The target is an antibiotic biosynthesis monooxygenase from Phnomibacter, or possibly one domain of it. Its site is a mostly helical surface with an adjoining loop, and the binder is a 112-residue nanobody.

Target sequence: MQPLTRVVKLTLMPEHIEAFRQIFQEHKQHIAAFEGCLELNAYQDNQEPHVFFTISRWSHTQALDNYRYSEFFKLLWSRVKPMFAAKAVAHSMTVV

Starting binder: EVQLVESGGGLVQAGGSLRLSCVASGITVSSRYMAWYRQPPGNERDWVATIHKSTLRYADSVKGRFTVSRDNAKNTLYLQMNSLEPEDTATYYCWDIGKDIWGQGTLVTVSS

Backbone model:
Amino acid sequence: MQPLTRVVKLTLMPEHIEAFRQIFQEHKQHIAAFEGCLELNAYQDNQEPHVFFTISRWSHTQALDNYRYSEFFKLLWSRVKPMFAAKAVAHSMTVV
Amino acid sequence: EVQLVESGGGLVQAGGSLRLSCVASGITVSSRYMAWYRQPPGNERDWVATIHKSTLRYADSVKGRFTVSRDNAKNTLYLQMNSLEPEDTATYYCWDIGKDIWGQGTLVTVSS
């Protein structure tokens, strides 16, 4: 089993910051309960409050894919994507 | 048209039990990704439990006390709630995730 870390940078329109925070708070435990999700946190940039990073750790690639292609993720993404001021940037990474 | 109707809420003393029902029409619950959420008074809605195929997941706050099940013949999702505490007071909703359809909710009040 080869764990991976997934980082997603989200750049929001300023008027959507609070709505995004509420959506994440409402669903964060549901996301963290997916099989193979080892950790999940969201961070707000201290200098640019419209910028958020989600950092999650997954037991293996298929676990992340099962979440990312779920009906649950598709619904959440459809709700948050219109809030973005820039395209989301994501990296899947292995500890060195 | 998809419809979800919750029932079974009410007033119960701490330590008591309730079983909530979510009767579905327009979908077949056995094939759907379904969830229970709750909204405590004056607070945001929180995830409680999920059922998808044979997989069951529970929020930490309810593990060991709440159980999700379904009756495919009655097209009904259940939430069995045991050892209720005042902090469980909320309006409980069932949700078809893929259709993004919520029920209207059923109020559970747990008194000390």
């Amino acid at each position: 089993m080869q764990p991976l870390t997934r980082v997603v940078k989200l750049t929001l329109m300023p008027e959507h910051i609070e709505a995004f925070r509420q959506i994440f708070q409402e669903h964060k435990q549901h996301i963290a309960a997916f099989e193979g999700c080892l950790e999940l946190n969201a961070y707000q940039d201290n200098q640019e409050p419209h910028v958020f990073f989600t950092i999650s750790r997954w037991s293996h690639t298929q676990a992340l894919d099962n979440y990312r292609y779920s009906e649950f993720f598709k619904l959440l993404w459809s709700r948050v994507k219109p809030m973005f001021a820039a395209k989301a940037v994501a990296h899947s990474m292995t500890v060195v | 048209e998809v419809q979800l109707v919750e029932s079974g809420g009410g007033l119960v003393q701490a330590g008591g039990s309730l079983r909530l029902s979510c009767v579905a029409s327009g979908i077949t619950v056995s094939s759907r990704y379904m969830a229970w959420y709750r909204q405590p008074p004056g607070n945001e809605r929180d995830w409680v439990a999920t059922i998808h195929k044979s997989t069951l997941r529970y929020a930490d706050s309810v593990k060991g006390r709440f159980t999700v099940s379904r009756d495919n013949a009655k097209n009904t999702l259940y939430l069995q709630m045991n050892s209720l505490e005042p902090e469980d007071t909320a309006t409980y909703y069932c949700w078809d995730i893929g259709k993004d359809i919520w029920g209207q909710g059923t109020l559970v009040t747990v008194s000390s």

All structures and outcomes here are computed, and none has been confirmed by experiment. Numbering runs sequentially along each chain, without an antibody scheme. Residues belong to the binder unless marked as the target's.

## Mutant 1

Q: Tyr33 in CDR1 hydrogen-bonds to target His30 and rests against target Phe72. Does tryptophan in place of Tyr33 help or harm binding?

A: It harms predicted binding greatly, and no reliable pose emerges. The larger ring lacks tyrosine's hydroxyl and may fit poorly.

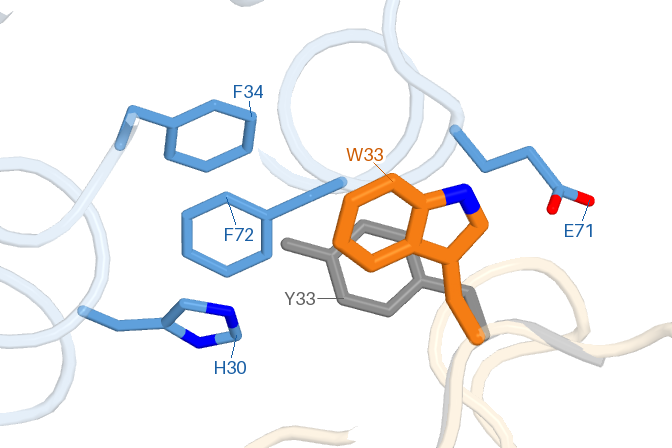
Tryptophan (orange) in place of Tyr33 (gray), overlaid on the earlier pose, with target His30, Phe34, Glu71 and Phe72 (blue). Dashes in these pictures mark polar contacts in a single prediction; some don't hold up in repeat predictions, and the text doesn't count them.

## Mutant 2

Q: Val29 in CDR1 makes no steady target contact. Is isoleucine in place of Val29 beneficial, detrimental or neutral?

A: Beneficial in the prediction, and the swap is kept. Ile29 makes no steady contact either, and framework Glu44 stops touching target Gln22. The contacts do not explain the gain.

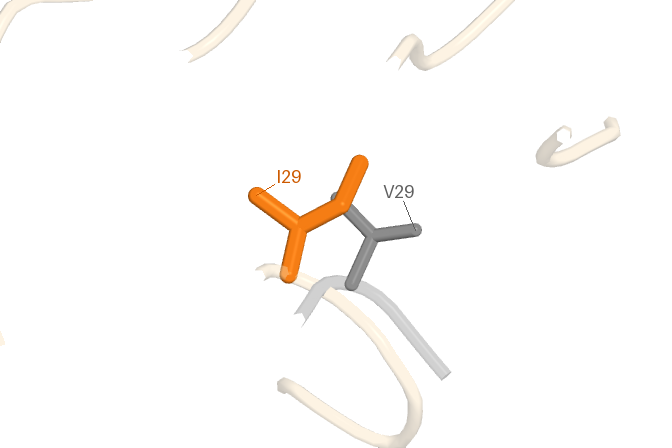
Isoleucine in place of Val29, with no target residue close enough to draw.

## Mutant 3

Q: Asp100 in CDR3 lies against target Leu75 and forms a salt bridge with target Arg79. Does leucine in place of Asp100 outperform the best design so far?

A: No, it is predicted to do far worse, and its placement is uncertain. Leucine cannot pair with arginine's positive charge, which probably matters here.

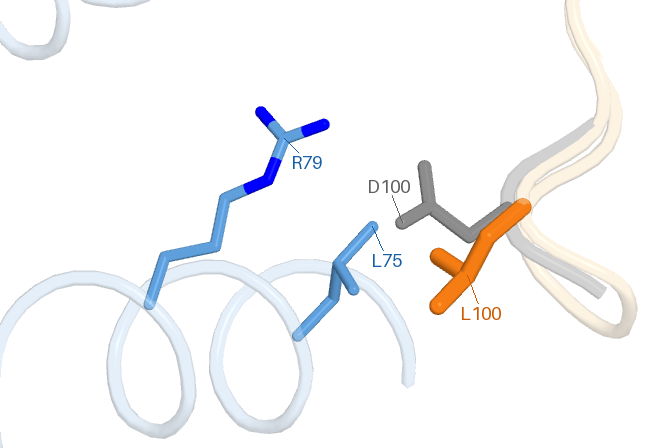
Leucine in place of Asp100, on the earlier pose, with target Leu75 and Arg79.

## Mutant 4

Q: Tyr33 now touches target His30 and Phe72, still hydrogen-bonding to the histidine. Is isoleucine in place of Tyr33 neutral?

A: No, it is computed to be very detrimental, with no dependable pose. Since tryptophan also fares badly, the position seems to need tyrosine's particular ring and hydroxyl.

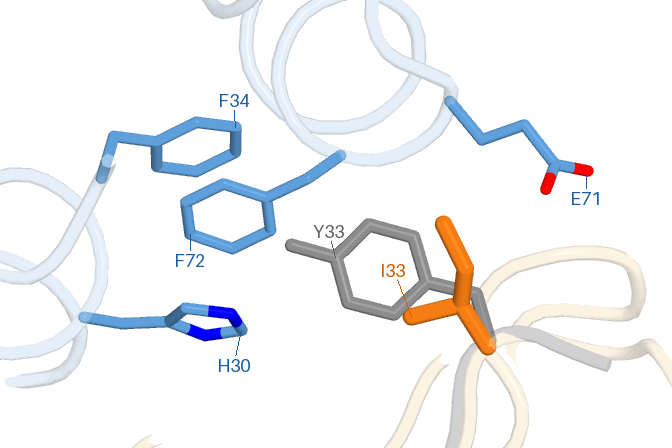
Isoleucine in place of Tyr33, on the earlier pose, with target His30, Phe34, Glu71 and Phe72.

## Mutant 5

Q: Ala35 in CDR1 has no consistent target contact. What is the verdict on leucine in place of Ala35?

A: Unfavourable, with much weaker predicted binding and no settled pose. A bulkier side chain may crowd neighbouring Tyr33 and Tyr37, which both hydrogen-bond to target His30.

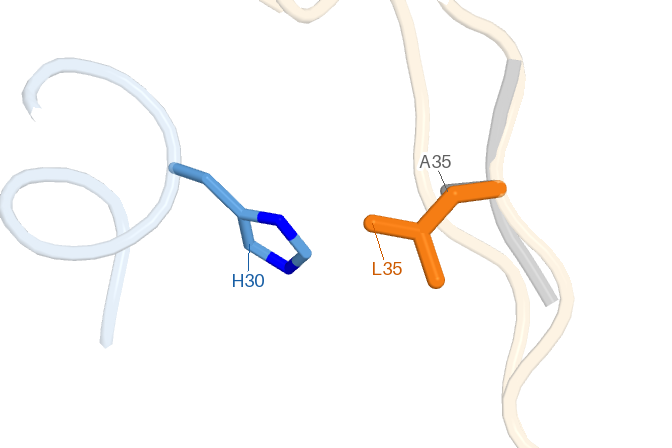
Leucine in place of Ala35, on the earlier pose, with target His30.

## Mutant 6

Q: Gly98 in CDR3 only grazes target Glu71. Does serine in place of Gly98 weaken or strengthen the association?

A: It weakens the modelled association, although Ser98 gains a hydrogen bond to target Glu71. The loop may need a backbone shape that glycine adopts more easily.

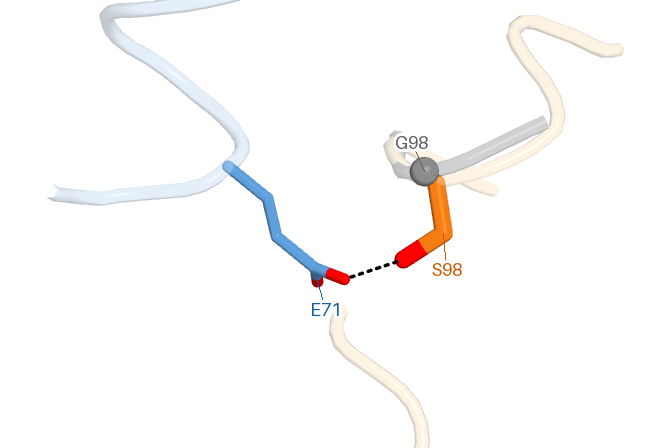
Serine in place of Gly98, with target Glu71.

## Mutant 7

Q: Ser54 in CDR2 has no steady partner on the target. Does aspartate in place of Ser54 help or harm?

A: It helps predicted binding and is carried forward. Asp54 adds a negative charge but finds no steady partner either, so the contacts leave the gain unexplained.

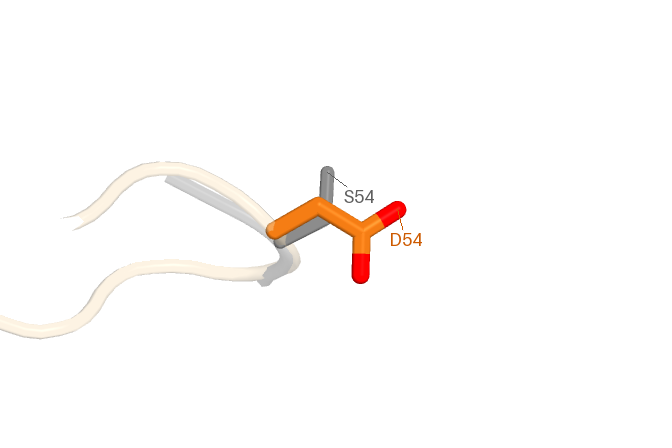
Aspartate in place of Ser54, with no target residue near enough to show.

## Mutant 8

Q: Thr50 in CDR2 hydrogen-bonds to target His30. Is aspartate in place of Thr50 beneficial, detrimental or neutral?

A: Detrimental, as modelled. Asp50 keeps the bond, and Tyr37 and Arg57 gain contacts with that histidine. However, Arg57 no longer packs against target Ala33, and Asp100 loses its salt bridge to target Arg79. Those losses may outweigh the gains.

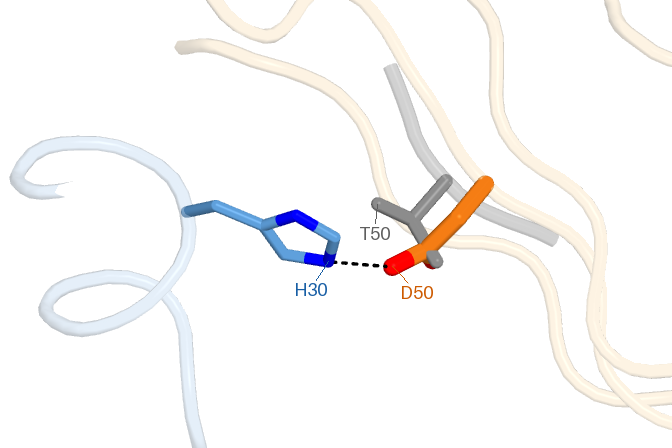
Aspartate in place of Thr50, with target His30.

## Mutant 9

Q: Gly98 just brushes target Glu71. Does phenylalanine in place of Gly98 outperform the best design so far?

A: No, its predicted binding is far poorer, and the binder cannot be placed reliably. A large ring probably adds crowding to the loss of glycine's flexibility.

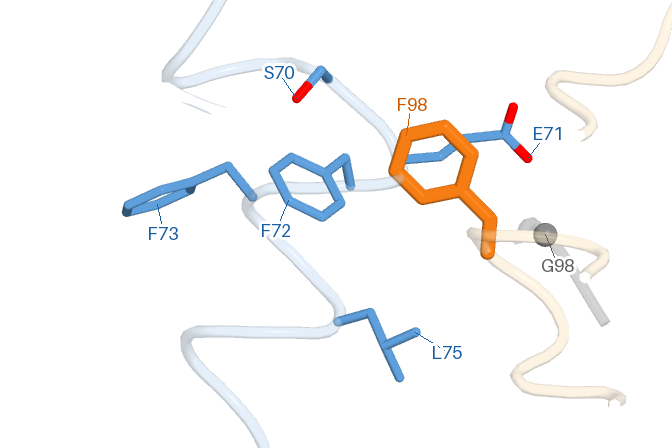
Phenylalanine in place of Gly98, on the earlier pose, with target Ser70, Glu71, Phe72, Phe73 and Leu75.

## Mutant 10

Q: Asp100 touches target Leu75 and pairs with target Arg79. Is serine in place of Asp100 a neutral change?

A: No, it is highly detrimental in the prediction, leaving the pose uncertain. Serine is polar but uncharged, which suggests that polarity cannot replace the salt bridge.

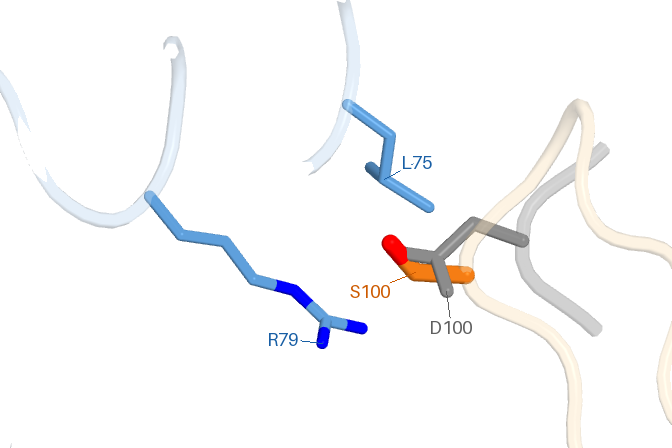
Serine in place of Asp100, on the earlier pose, with target Leu75 and Arg79.

## Mutant 11

Q: Thr50 shares a hydrogen bond with target His30. What is the verdict on glutamine in place of Thr50?

A: Unfavourable, with far weaker computed binding. Yet Gln50 both hydrogen-bonds to and presses against that histidine, so contacts alone do not explain the loss. Threonine's compact, neutral side chain may simply fit better.

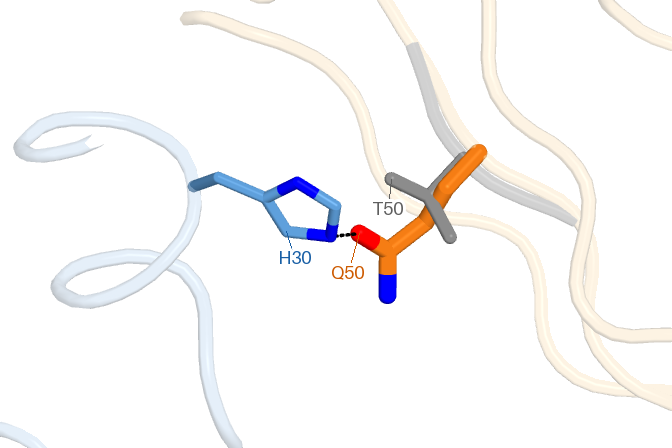
Glutamine in place of Thr50, with target His30.

## Mutant 12

Q: Arg57 in CDR2 lies against target Ala33 and hydrogen-bonds to its backbone. Does tryptophan in place of Arg57 weaken or strengthen the association?

A: It weakens the predicted association. The binder adopts a different pose, with Trp57 against target Gln29. Arginine's long reach to the backbone may help hold the original orientation.

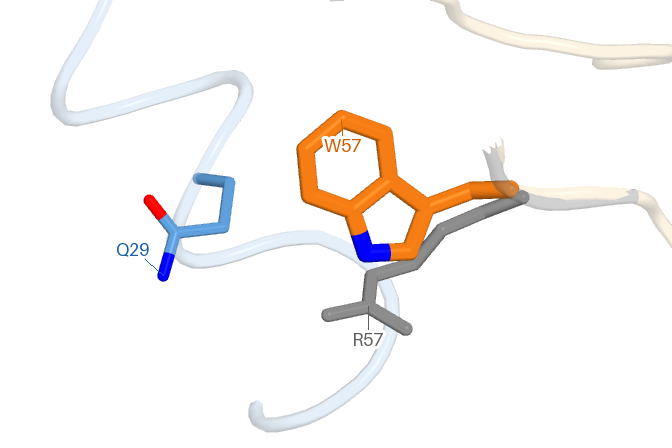
Tryptophan in place of Arg57, with target Gln29 and the old binder laid onto the new pose.

## Mutant 13

Q: Ile97 in CDR3 nestles against target Glu71 and Phe72. Does phenylalanine in place of Ile97 help or harm?

A: It harms modelled binding severely, and no trustworthy pose results. Both side chains are hydrophobic, so size or shape is the likely problem.

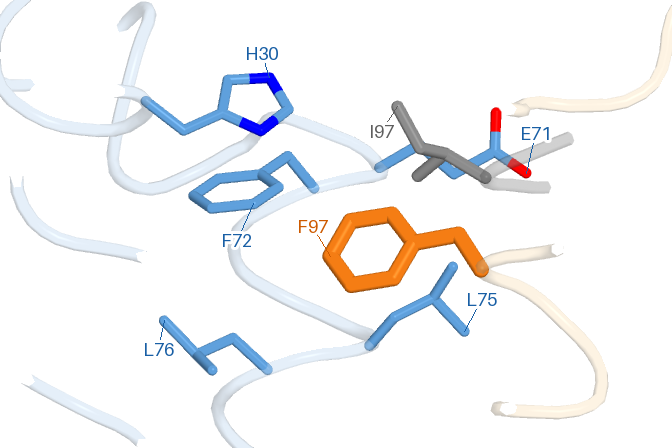
Phenylalanine in place of Ile97, with target His30, Glu71, Phe72, Leu75 and Leu76.

## Mutant 14

Q: Asp100 meets target Leu75 and Arg79. Is threonine in place of Asp100 beneficial, detrimental or neutral?

A: Strongly detrimental, as computed, with no clear pose. Leucine, serine and threonine differ in shape and polarity but all lack a negative charge, pointing to the salt bridge.

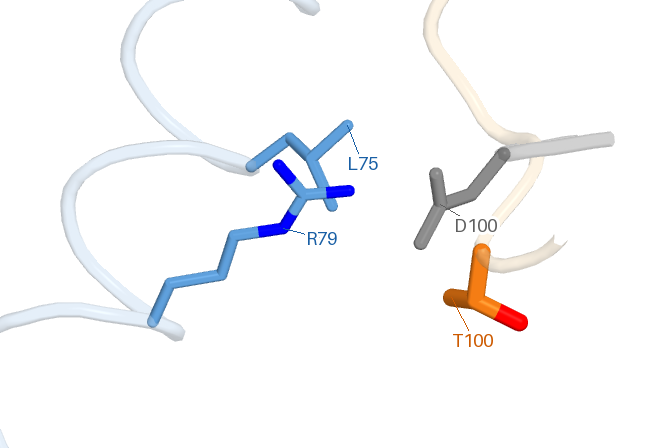
Threonine in place of Asp100, on the earlier pose, with target Leu75 and Arg79.

## Mutant 15

Q: Gly98 makes only glancing contact with target Glu71. Does arginine in place of Gly98 outperform the best design so far?

A: No, it falls far short in the prediction and has no reliable pose, despite offering a charge opposite to glutamate's. As with serine and phenylalanine, the loop seems to tolerate a side chain poorly.

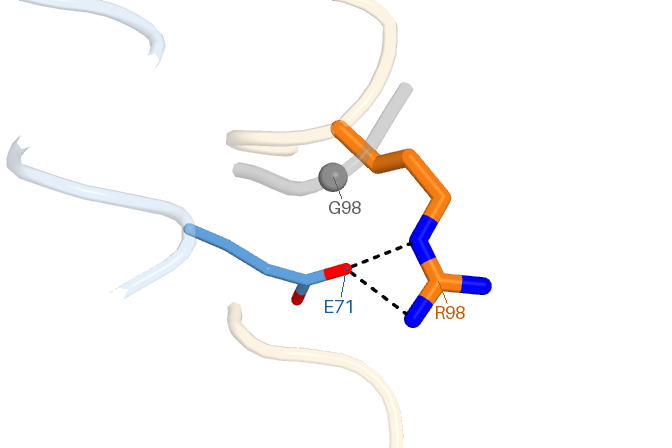
Arginine in place of Gly98, with target Glu71.

## Mutant 16

Q: Ala59 in CDR2 scarcely reaches target Gln29. What is the verdict on leucine in place of Ala59?

A: Favourable: predicted binding improves greatly, and the swap is kept. Leu59 packs against target Gln29, its longer side chain probably filling space that alanine leaves open.

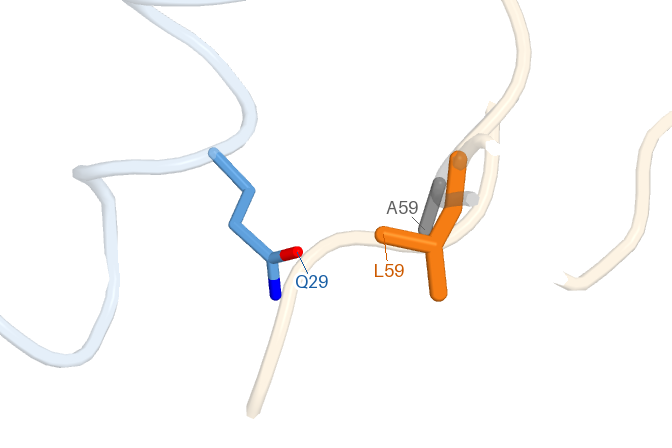
Leucine in place of Ala59, with target Gln29.

## Mutant 17

Q: With Leu59 present, Ile97 still sits against target Glu71 and Phe72. Does phenylalanine in place of Ile97 now weaken or strengthen the association?

A: It again weakens the modelled association sharply, leaving the pose unresolved. Better packing elsewhere apparently cannot offset a poor fit here.

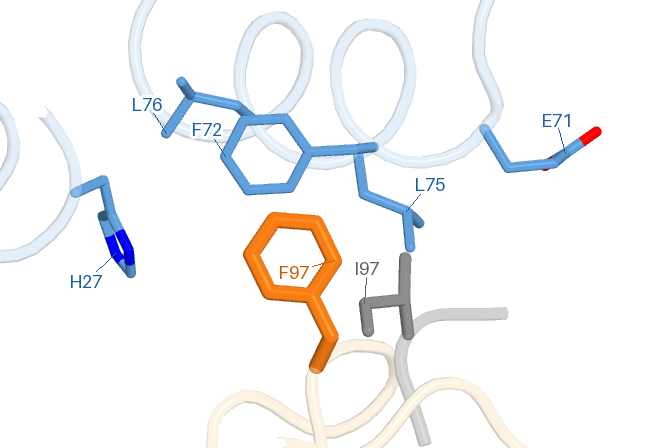
Phenylalanine in place of Ile97, with target His27, Glu71, Phe72, Leu75 and Leu76.

## Mutant 18

Q: Arg57 retains its contacts with target Ala33, and now also touches target Phe34 and forms a salt bridge with target Glu35. Does histidine in place of Arg57 help or harm?

A: It harms predicted binding greatly, with no dependable pose. Histidine, like tryptophan, probably cannot supply arginine's combination of reach and positive charge.

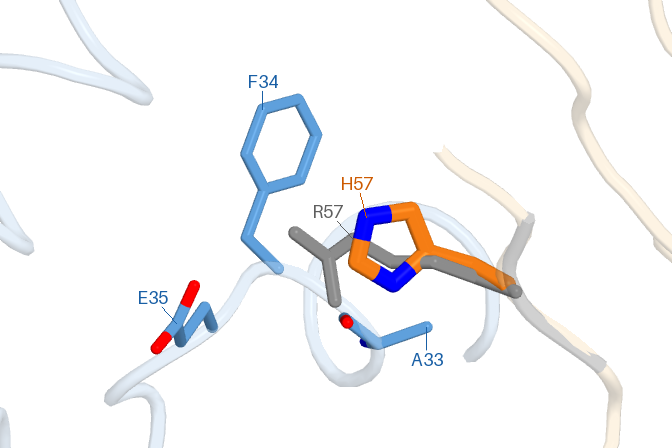
Histidine in place of Arg57, on the earlier pose, with target Ala33, Phe34 and Glu35.

## The resulting design

The best design overall carries isoleucine in place of Val29, aspartate in place of Ser54 and leucine in place of Ala59. It is predicted to bind far better than the start, with a confidently modelled interface.

Final binder: EVQLVESGGGLVQAGGSLRLSCVASGITISSRYMAWYRQPPGNERDWVATIHKDTLRYLDSVKGRFTVSRDNAKNTLYLQMNSLEPEDTATYYCWDIGKDIWGQGTLVTVSS

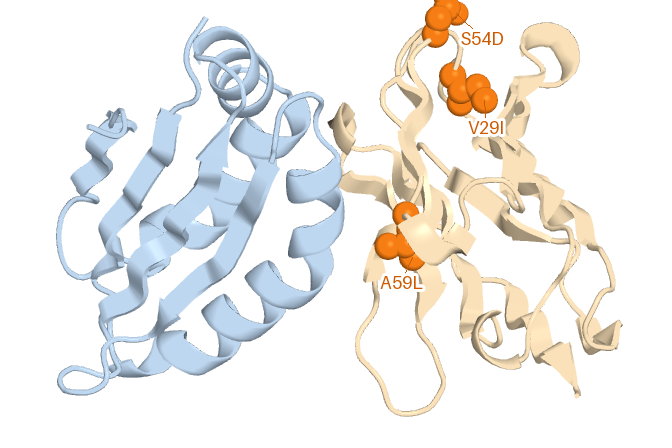
The final complex, with the target pale blue, the binder pale orange and the changed side chains as orange spheres.

The predictions favour an aromatic core on this target's helices. Tyr33, Tyr37 and Trp47 gather around target His30, while Trp95 meets target His27, Phe72 and Leu75. Of these binder residues, only Tyr33 is tested by swaps. Branched hydrophobic side chains extend the packing: Ile97 against target Glu71 and Phe72, and Leu59 against target Gln29.

They also favour complementary charges around that core: Arg57 for target Glu35, Asp100 for target Arg79 and, though untested, Arg45 for target Glu26. Ile29 and Asp54 are preferred without steady contacts, as is Thr50, whose hydrogen bond is absent from the final model.

The predictions argue against enlarging Ala35 or Ile97, replacing Tyr33 or Gly98, and removing the charge of Arg57 or Asp100. An added contact alone is no guarantee of better predicted binding.